The binder, a nanobody (VHH), covered a mostly looped surface on a cytochrome c domain-containing protein from an Acidobacteriota bacterium. The patch took in a short piece of helix, the loop running on from it, and a second loop from later in the chain. All structures and outcomes were computational predictions, not measurements, including whether binding rose, fell or held steady.

Target sequence: MKRVCYIFPVLMLAGGLAWSLRTRADEKPDGAALFRSKCSMCHGVDGKGFAAIKTPDFTDPKVQAAITDKEMTAIIKEGKKGTVMAPFADKLKDDEIEALVKFIRSLNSKKNEKEK

Starting nanobody: QVQLQESGGGLVQAGSSLRLACAATGSTSNIVFMGWYRQAPGKQRGMVAIIFINGMTFYADSVKGRFTISRDNAKNTVYLQMNSLKPEDTATYYCHAIAYRYSGDGVRSIDYWGQGTQVTVSS

Predicted starting complex, target first:
């Protein structure tokens, strides 16, 4: 059920247990981990989406160009009516949403990986 | 590979209920989600309901509140409980599954479809 989803939790690797070791005071949220745990079931582990549920292919530069960061942030916060995309404003903090947006943008750089 | 077999269709009167079942066999461990689609004569195939591996569900507006999708993980079977059926629900109902295929080039999804089961709702 959820061990895979929480491969990270106990550790939070950054769980900083002993490993906090006087590290930097602030760490930014891990957008890739958030995407995997919160988004990938509907958007695909590779961010390519699924045609059957009309989720976008984030590795496609046309998809990336069609949406601004402001629009992407709004969709994550508010969801998109009539679709499987539920709102996340009550489940994610602003800095977590920012980390997700940055991660989604980074998928554009992977658009040329050979498929097959 | 994944094979999908539907059952439970039939002819019923409006207001009646039916329960469709879709059994998945074969290489089912990589299934991401399953669902039901339907196609009425003269229309394109449309989504009815989807259930994800974590139990989350999504429904077409036209069936919300009347249809319920569920999954029995032990049997790799997805059900569609259809209550308060209307003549407009008449269609061929298809089971659908998405599964991942992993390769050296990464991961991709494969669509699997059943053969379909007829649901006819008379007024």
């Amino acid at each position: 059920m959820k061990r895979v989803c929480y491969i990270f939790p106990v550790l939070m690797l950054a769980g900083g247990l002993a490993w906090s070791l006087r590290t930097r005071a602030d760490e930014k949220p891990d957008g890739a981990a958030l995407f995997r745990s919160k988004c990938s079931m509907c958007h695909g582990v590779d961010g390519k989406g699924f045609a059957a549920i009309k989720t976008p292919d984030f590795t496609d530069p046309k998809v990336q160009a069609a949406i601004t960061d402001k629009e992407m942030t709004a969709i994550i916060k508010e969801g998109k009516k009539g679709t499987v995309m539920a709102p996340f404003a009550d489940k994610l903090k602003d800095d977590e949403i920012e980390a997700l947006v940055k991660f989604i943008r980074s998928l554009n750089s992977k658009k040329n990986e050979k498929e097959k | 590979q994944v094979q999908l077999q539907e059952s439970g269709g039939g002819l019923v009167q409006a207001g009646s209920s039916l329960r469709l079942a879709c059994a998945a066999t074969g290489s089912t461990s990589n299934i991401v989600f399953m669902g039901w689609y339907r196609q009425a004569p003269g229309k394109q195939r449309g989504m009815v309901a989807i259930i994800f591996i974590n139990g989350m569900t999504f429904y077409a507006d036209s069936v919300k509140g009347r249809f319920t999708i569920s999954r029995d993980n032990a049997k790799n079977t997805v059900y569609l409980q259809m209550n308060s059926l209307k003549p407009e629900d008449t269609a061929t109902y298809y089971c659908h599954a998405i599964a991942y295929r992993y390769s050296g080039d990464g991961v991709r999804s494969i669509d699997y479809w059943g053969q379909g089961t007829q649901v006819t709702v008379s007024s």

Residues are numbered sequentially along each chain, not by an antibody scheme. Each variant was built on the baseline, the best design up to that point, and compared with it.

## Variant 1: N54->F

The binder's N54, in CDR2, lay against M41 in the target's helix. Replacing it with phenylalanine was disfavored by the calculation, and the mutation was dropped. The variant could not be placed reliably on the target, so its contacts were unknown. An aromatic ring often pairs well with methionine, but this one may have been too bulky, or the CDR2 turn may have depended on asparagine for its shape.

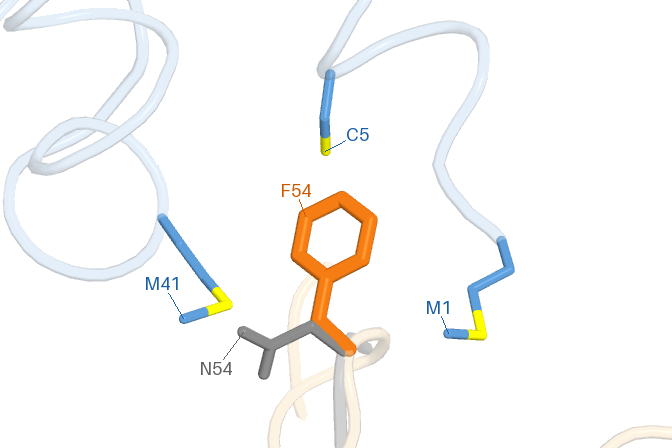
N54->F laid onto the baseline pose near target M41, with the old side chain in gray, the new one in orange and target residues in blue. Dashes in these pictures mark polar contacts in a single prediction; a bond that most other predictions lack is treated as absent in the text.

## Variant 2: F58->E + Y100->M

In CDR2, F58 rested on the target's T83 and V84. In CDR3, Y100 touched target V45 and F50 and made a hydrogen bond to the V45 backbone. The double mutant was predicted to bind more weakly and was not kept. It gave no trustworthy pose. Glutamate would bring a charge to a largely nonpolar contact, and methionine lacks tyrosine's ring and hydroxyl, so either mutation could have been responsible.

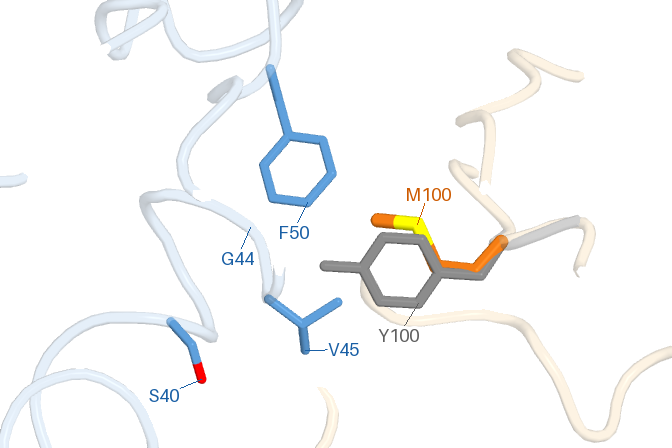
Y100->M laid onto the baseline pose, with target S40, G44, V45 and F50.

## Variant 3: F33->Y

F33, in the binder's CDR1, sat against both F50 and I53 of the target. The calculation disfavored tyrosine here, leaving the baseline unchanged. No dependable model of the complex emerged. The mutation added only a hydroxyl, which suggested that this hydrophobic spot had little room for a polar group or no partner to offer it.

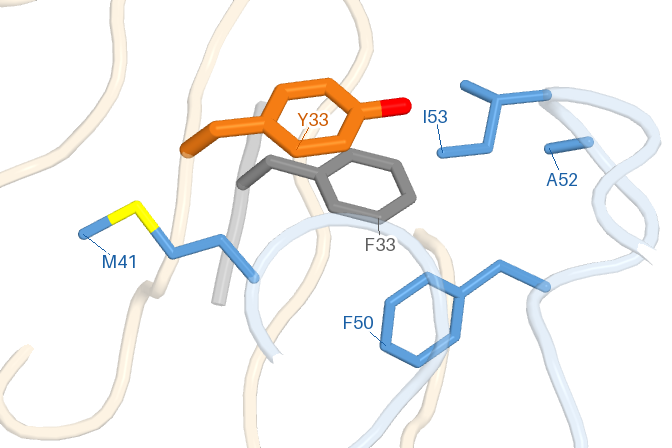
F33->Y with target M41, F50, A52 and I53.

## Variant 4: F33->A

Alanine cut the same side chain back to a methyl, removing the ring that met target F50 and I53. Weaker binding was predicted, and F33 stayed. The binding mode was again uncertain, but a methyl probably could not fill the space between these large hydrophobic side chains.

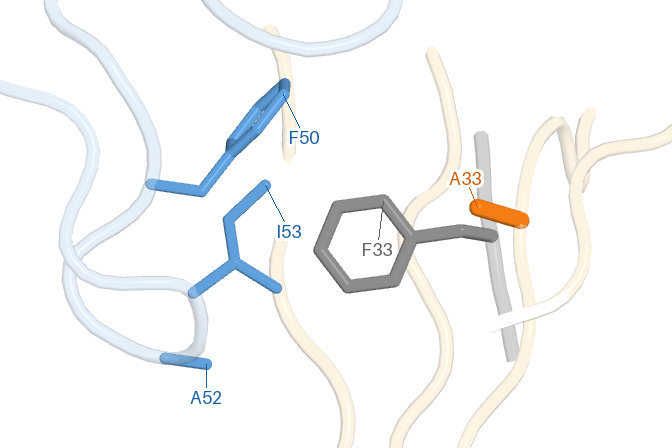
F33->A with target F50, A52 and I53.

## Variant 5: F58->G

This mutation removed the binder side chain that covered target T83 and V84. It was disfavored by the calculation and set aside. With no reliable pose to inspect, the likely costs were lost coverage of that loop and a more flexible binder backbone. Like the glutamate variant, it was consistent with a need for nonpolar bulk at position 58.

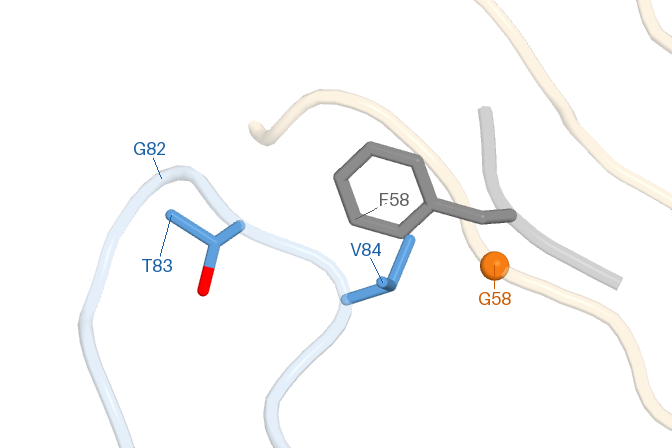
F58->G with target G82, T83 and V84.

## Variant 6: D111->W

D111, late in CDR3, only grazed the target's A52. With tryptophan in its place, the binder was predicted to bind more weakly, so aspartate was retained. The calculation did not settle on a convincing complex. One possibility was that the edge of the interface could not take a large indole without disturbing CDR3.

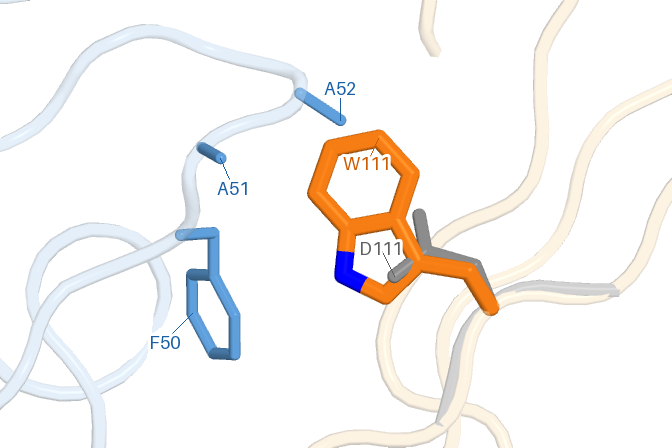
D111->W laid onto the baseline pose, with target F50, A51 and A52.

## Variant 7: F58->W + I98->V

One mutation enlarged the ring over target T83 and V84, while the other shortened I98, a CDR3 residue in contact with target F50. The pair was favored by the calculation and became the baseline. W58 still lay on T83 and V84, and V98 still met F50. A broader ring may have covered the loop better, or the smaller valine may have eased the fit around F50. Neither mutation was tested alone, so the gain belonged to the pair.

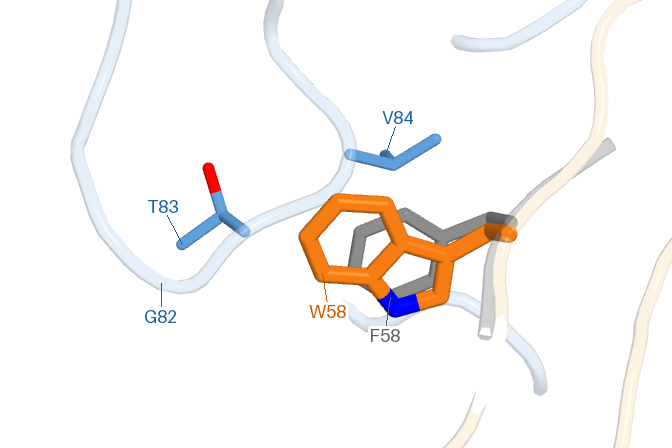
F58->W with target G82, T83 and V84.

## Variant 8: F52->W

In the new baseline, the CDR2 residue F52 contacted M41 and C42 of the target helix. Tryptophan was predicted to bind more tightly and was carried forward. W52 kept those contacts, reached target V84 and formed a hydrogen bond to the M41 backbone. The indole probably helped in two ways: its larger face bridged the helix and the later loop, and its NH supplied a donor that phenylalanine lacked.

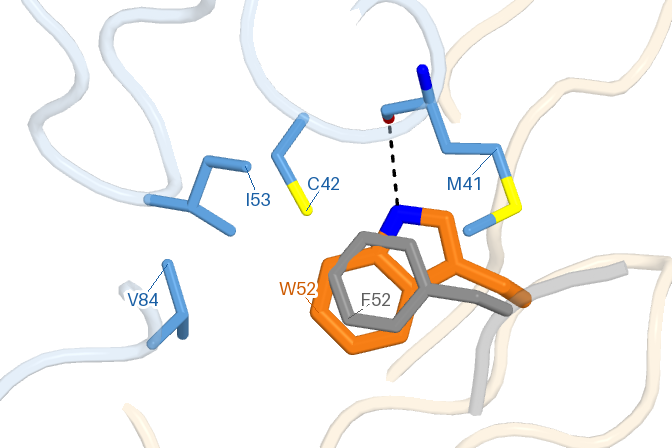
F52->W with target M41, C42, I53 and V84.

## Variant 9: V98->Y

The binder's V98, which touched target F50, was exchanged for tyrosine. The calculation strongly disfavored this variant, and valine remained. No credible pose was obtained. Both isoleucine and valine had been accommodated here, so the space beside F50 seemed suited to a compact aliphatic side chain and too tight for a ring.

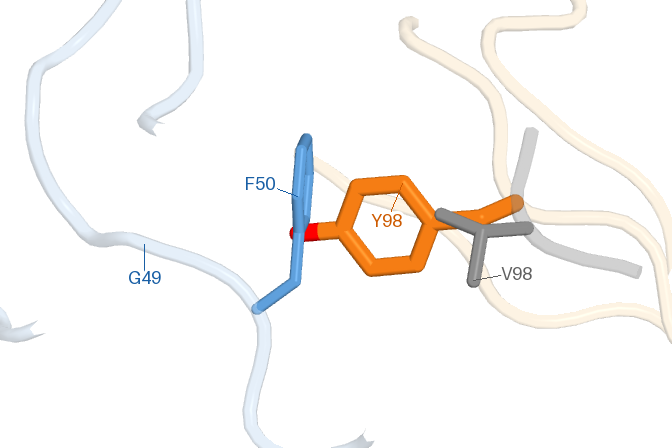
V98->Y with target G49 and F50.

## Variant 10: S109->M

S109 was another CDR3 residue bordering target F50. The methionine variant was predicted to bind more weakly and was discarded. M109 still touched F50, but across the interface the binder's M56 lost its contact with target M41. The longer side chain may have nudged the binder away from the helix, although the contacts did not establish this.

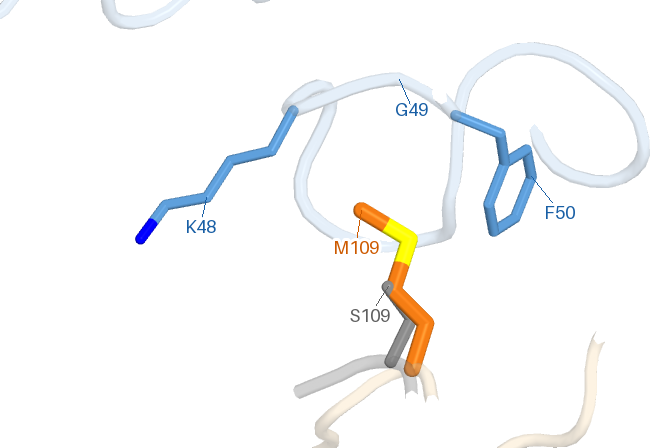
S109->M with target K48, G49 and F50.

## Variant 11: I53->M

The binder's own I53, in CDR2, made no consistent contact with the target. Changing it to methionine was favored by the calculation, and this variant became the baseline. M53 had no consistent contact either, yet new ones appeared elsewhere. Binder V32 met target F50, the framework residue M47 met target I53, and W58 gained a hydrogen bond to the backbone of target T83. The effect was presumably indirect, perhaps because an unbranched side chain let CDR2 and its neighbors settle differently.

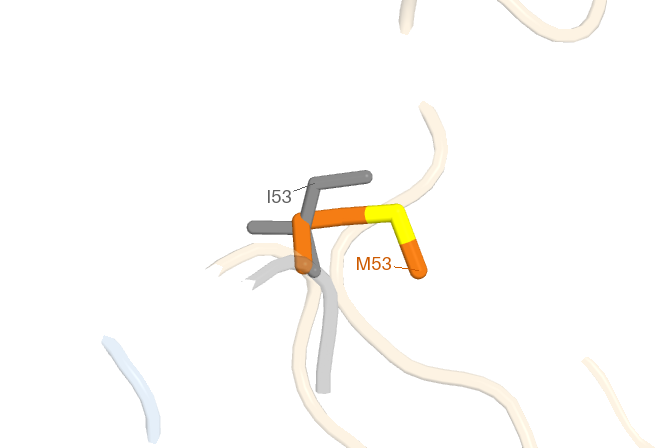
I53->M in the binder, with no target residue close enough to be drawn.

## Variant 12: S109->A

Alanine removed the hydroxyl from the binder's serine next to target F50. Predicted binding was essentially unchanged, and the baseline kept S109. A109 preserved the contact with F50. Taken with the methionine result, this suggested that small size mattered more here than the hydroxyl did.

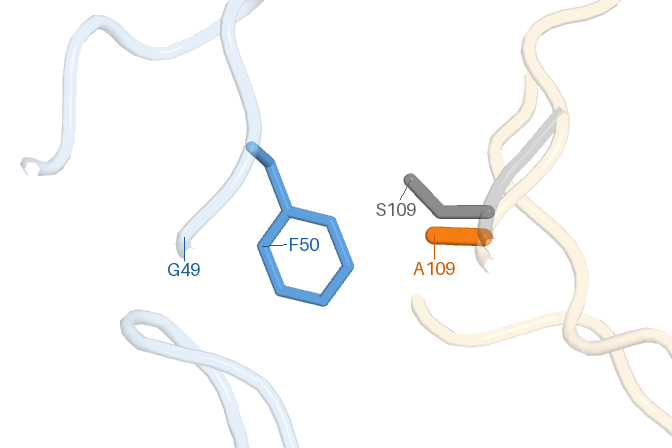
S109->A with target G49 and F50.

## Variant 13: H96->W + D111->W

At the base of CDR3, H96 lay against target A52, which D111 just brushed. The double tryptophan variant was predicted to bind much more weakly and was not adopted. W96 touched target A52 and I53, and W111 touched A51 and A52, but the binder shifted on the target and its framework Y37 no longer rested against A52. The added bulk seemed to have pushed the binder out of its fit. D111->W had already been disfavored alone, while the share due to H96->W could not be separated.

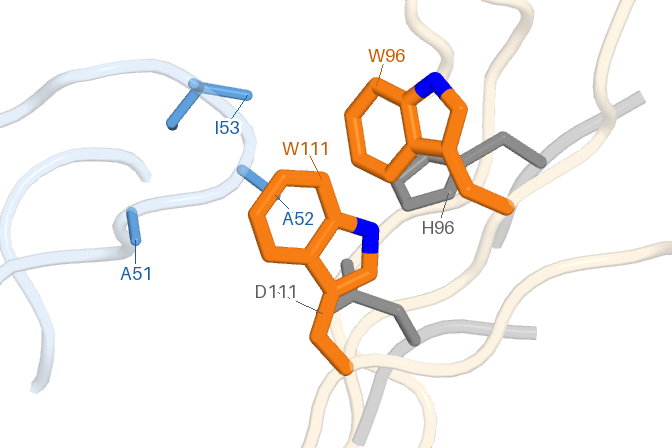
H96->W + D111->W with target A51, A52 and I53.

## Variant 14: Y100->D

Aspartate replaced the CDR3 tyrosine that spanned target V45 and F50 and hydrogen-bonded to the V45 backbone. This was heavily disfavored by the calculation, so Y100 stayed. D100 made no lasting contact with the target, and binder V32 lost touch with F50. A new contact between binder V107 and target V45 did not make up for this. A short, charged side chain could probably neither cover the hydrophobic surface nor reach the backbone, in keeping with the earlier variant that carried methionine here.

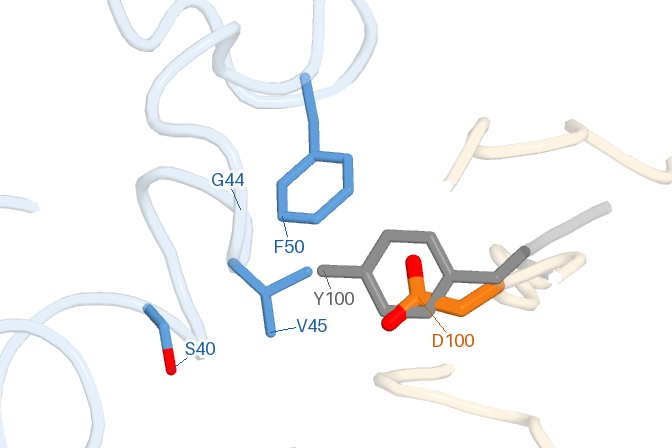
Y100->D with target S40, G44, V45 and F50.

## Variant 15: I50->R

The binder's I50, at the start of CDR2, made a hydrophobic contact with target I53. Arginine brought a large drop in predicted binding and was rejected. R50 still touched I53, while binder M56 came away from target M41. The likely problem was a long, charged side chain in a nonpolar part of the interface, where it formed no salt bridge to offset the cost of burial.

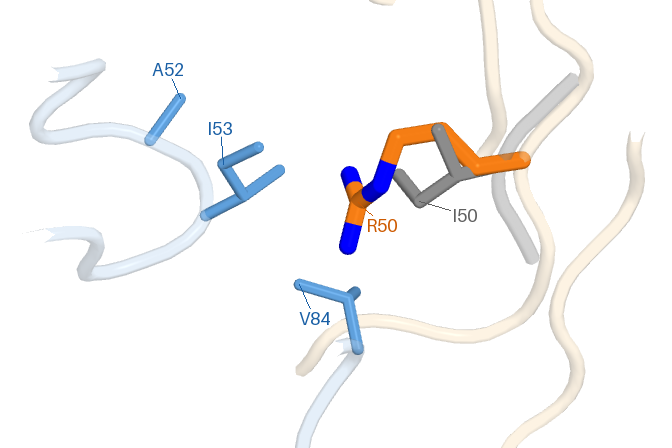
I50->R with target A52, I53 and V84.

## Variant 16: D105->S

D105, in the middle of CDR3, had no regular partner on the target. The calculation rated serine about the same, and the baseline was left as it was. S105 also stayed clear of the target. The position probably faced solvent, where losing the charge mattered little.

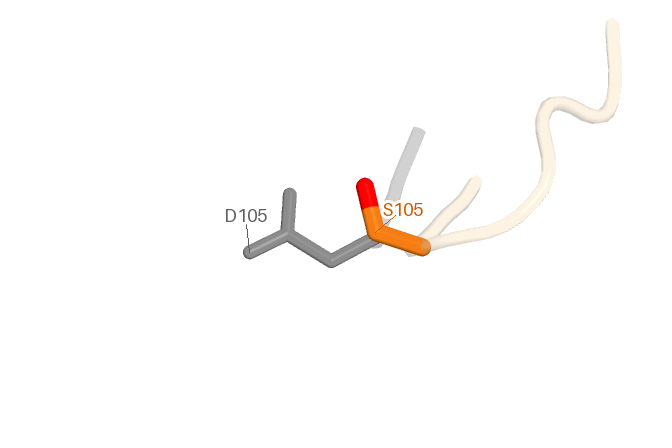
D105->S, with no target residue near enough to be shown.

## Variant 17: F33->Y

The mutation from variant 3 was now made in the baseline carrying W52, M53, W58 and V98, where F33 still contacted target F50 and I53. It was predicted to bind far more weakly and was not kept. Y33 retained both contacts, but binder M47 lost target I53 and W58 lost its hydrogen bond to the target T83 backbone. Making room for the hydroxyl may have displaced the binder enough to loosen contacts some distance away.

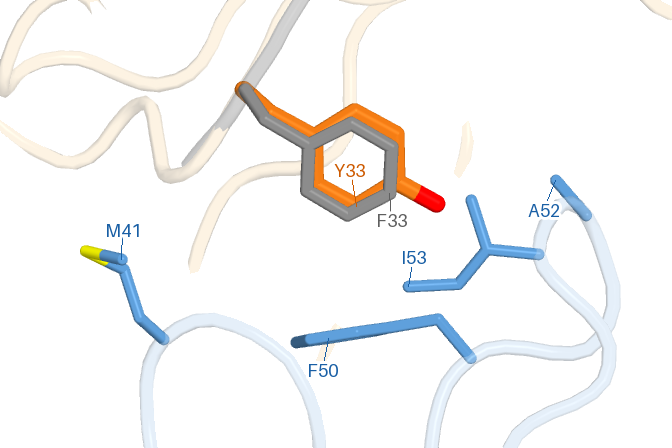
F33->Y in the later baseline, with target M41, F50, A52 and I53.

## Variant 18: F33->Y + S109->R

This variant paired tyrosine at position 33, where phenylalanine met target F50 and I53, with arginine in place of the serine beside F50. The calculation strongly disfavored the combination, and the baseline stood. R109 formed a salt bridge with target D46, touched K48 and F50, and hydrogen-bonded to the G49 backbone, while binder W52 picked up target I53. However, Y33 lost I53, binder V32 lost F50, and binder Y37 lost both its side-chain contact with target A52 and its hydrogen bond to that backbone. The new polar contacts apparently could not repay those losses. Since F33->Y alone was also strongly disfavored, the arginine's own effect remained unclear.

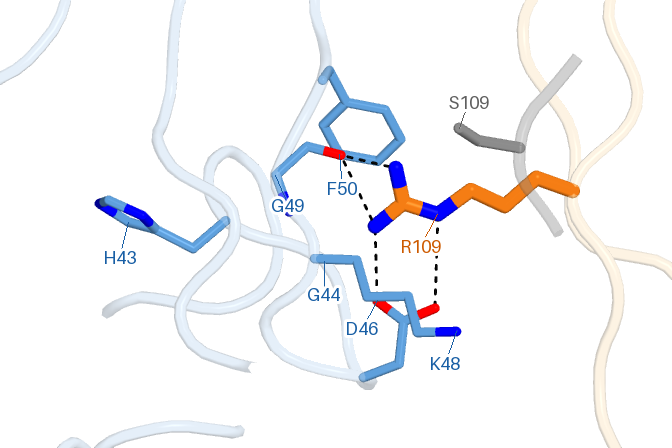
S109->R with target D46, K48, G49 and F50 among the residues shown.

## The final design

The best design was variant 11, which differed from the start by F52->W + I53->M + F58->W + I98->V. It was predicted to bind much more tightly than the starting nanobody, and its interface was modelled with confidence.

Final sequence: QVQLQESGGGLVQAGSSLRLACAATGSTSNIVFMGWYRQAPGKQRGMVAIIWMNGMTWYADSVKGRFTISRDNAKNTVYLQMNSLKPEDTATYYCHAVAYRYSGDGVRSIDYWGQGTQVTVSS

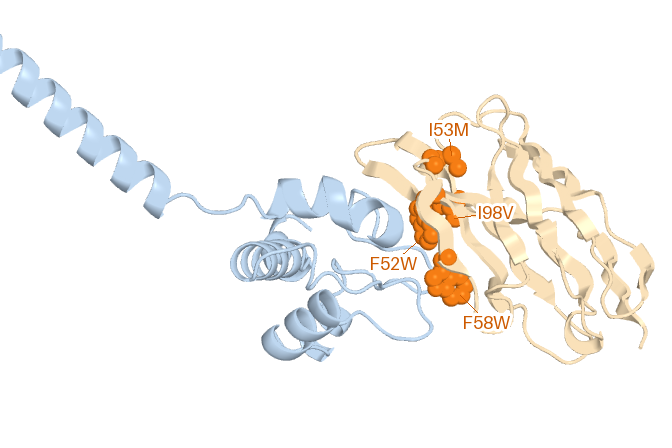
The final complex, with the target in pale blue, the binder in pale orange and the side chains that differ from the start as orange spheres.

## What the target wanted from a binder

The predictions favored a close, mostly hydrophobic fit around target F50 and I53. Binder V32, F33, V98, Y100 and S109 surrounded F50, while F33, M47 and I50 met I53. The preferred side chains were phenylalanine at 33, a compact aliphatic residue at 98, a small one such as serine or alanine at 109, and isoleucine over arginine at 50. Tyrosine at 100 supplied both a ring and a hydrogen bond to the target V45 backbone. Binder Y37 and H96 flanked target A52, with Y37 bonding to its backbone.

Over the target helix and the loop holding T83 and V84, the predictions favored large aromatics that could also donate a hydrogen bond to the backbone. Tryptophan filled that role at binder positions 52 and 58, although W58 was only introduced together with V98. Binder M56 added a contact with target M41, and methionine at binder position 53 appeared to help from outside the interface.

The changes to avoid, by these calculations, were adding a hydroxyl or removing the ring at 33, stripping the side chain at 58, putting a charge at 50 or 100, and adding bulk at 54, 98, 109 or 111. New contacts, even a salt bridge, did not improve predicted binding in variants that also disturbed the fit around target F50, A52 and I53.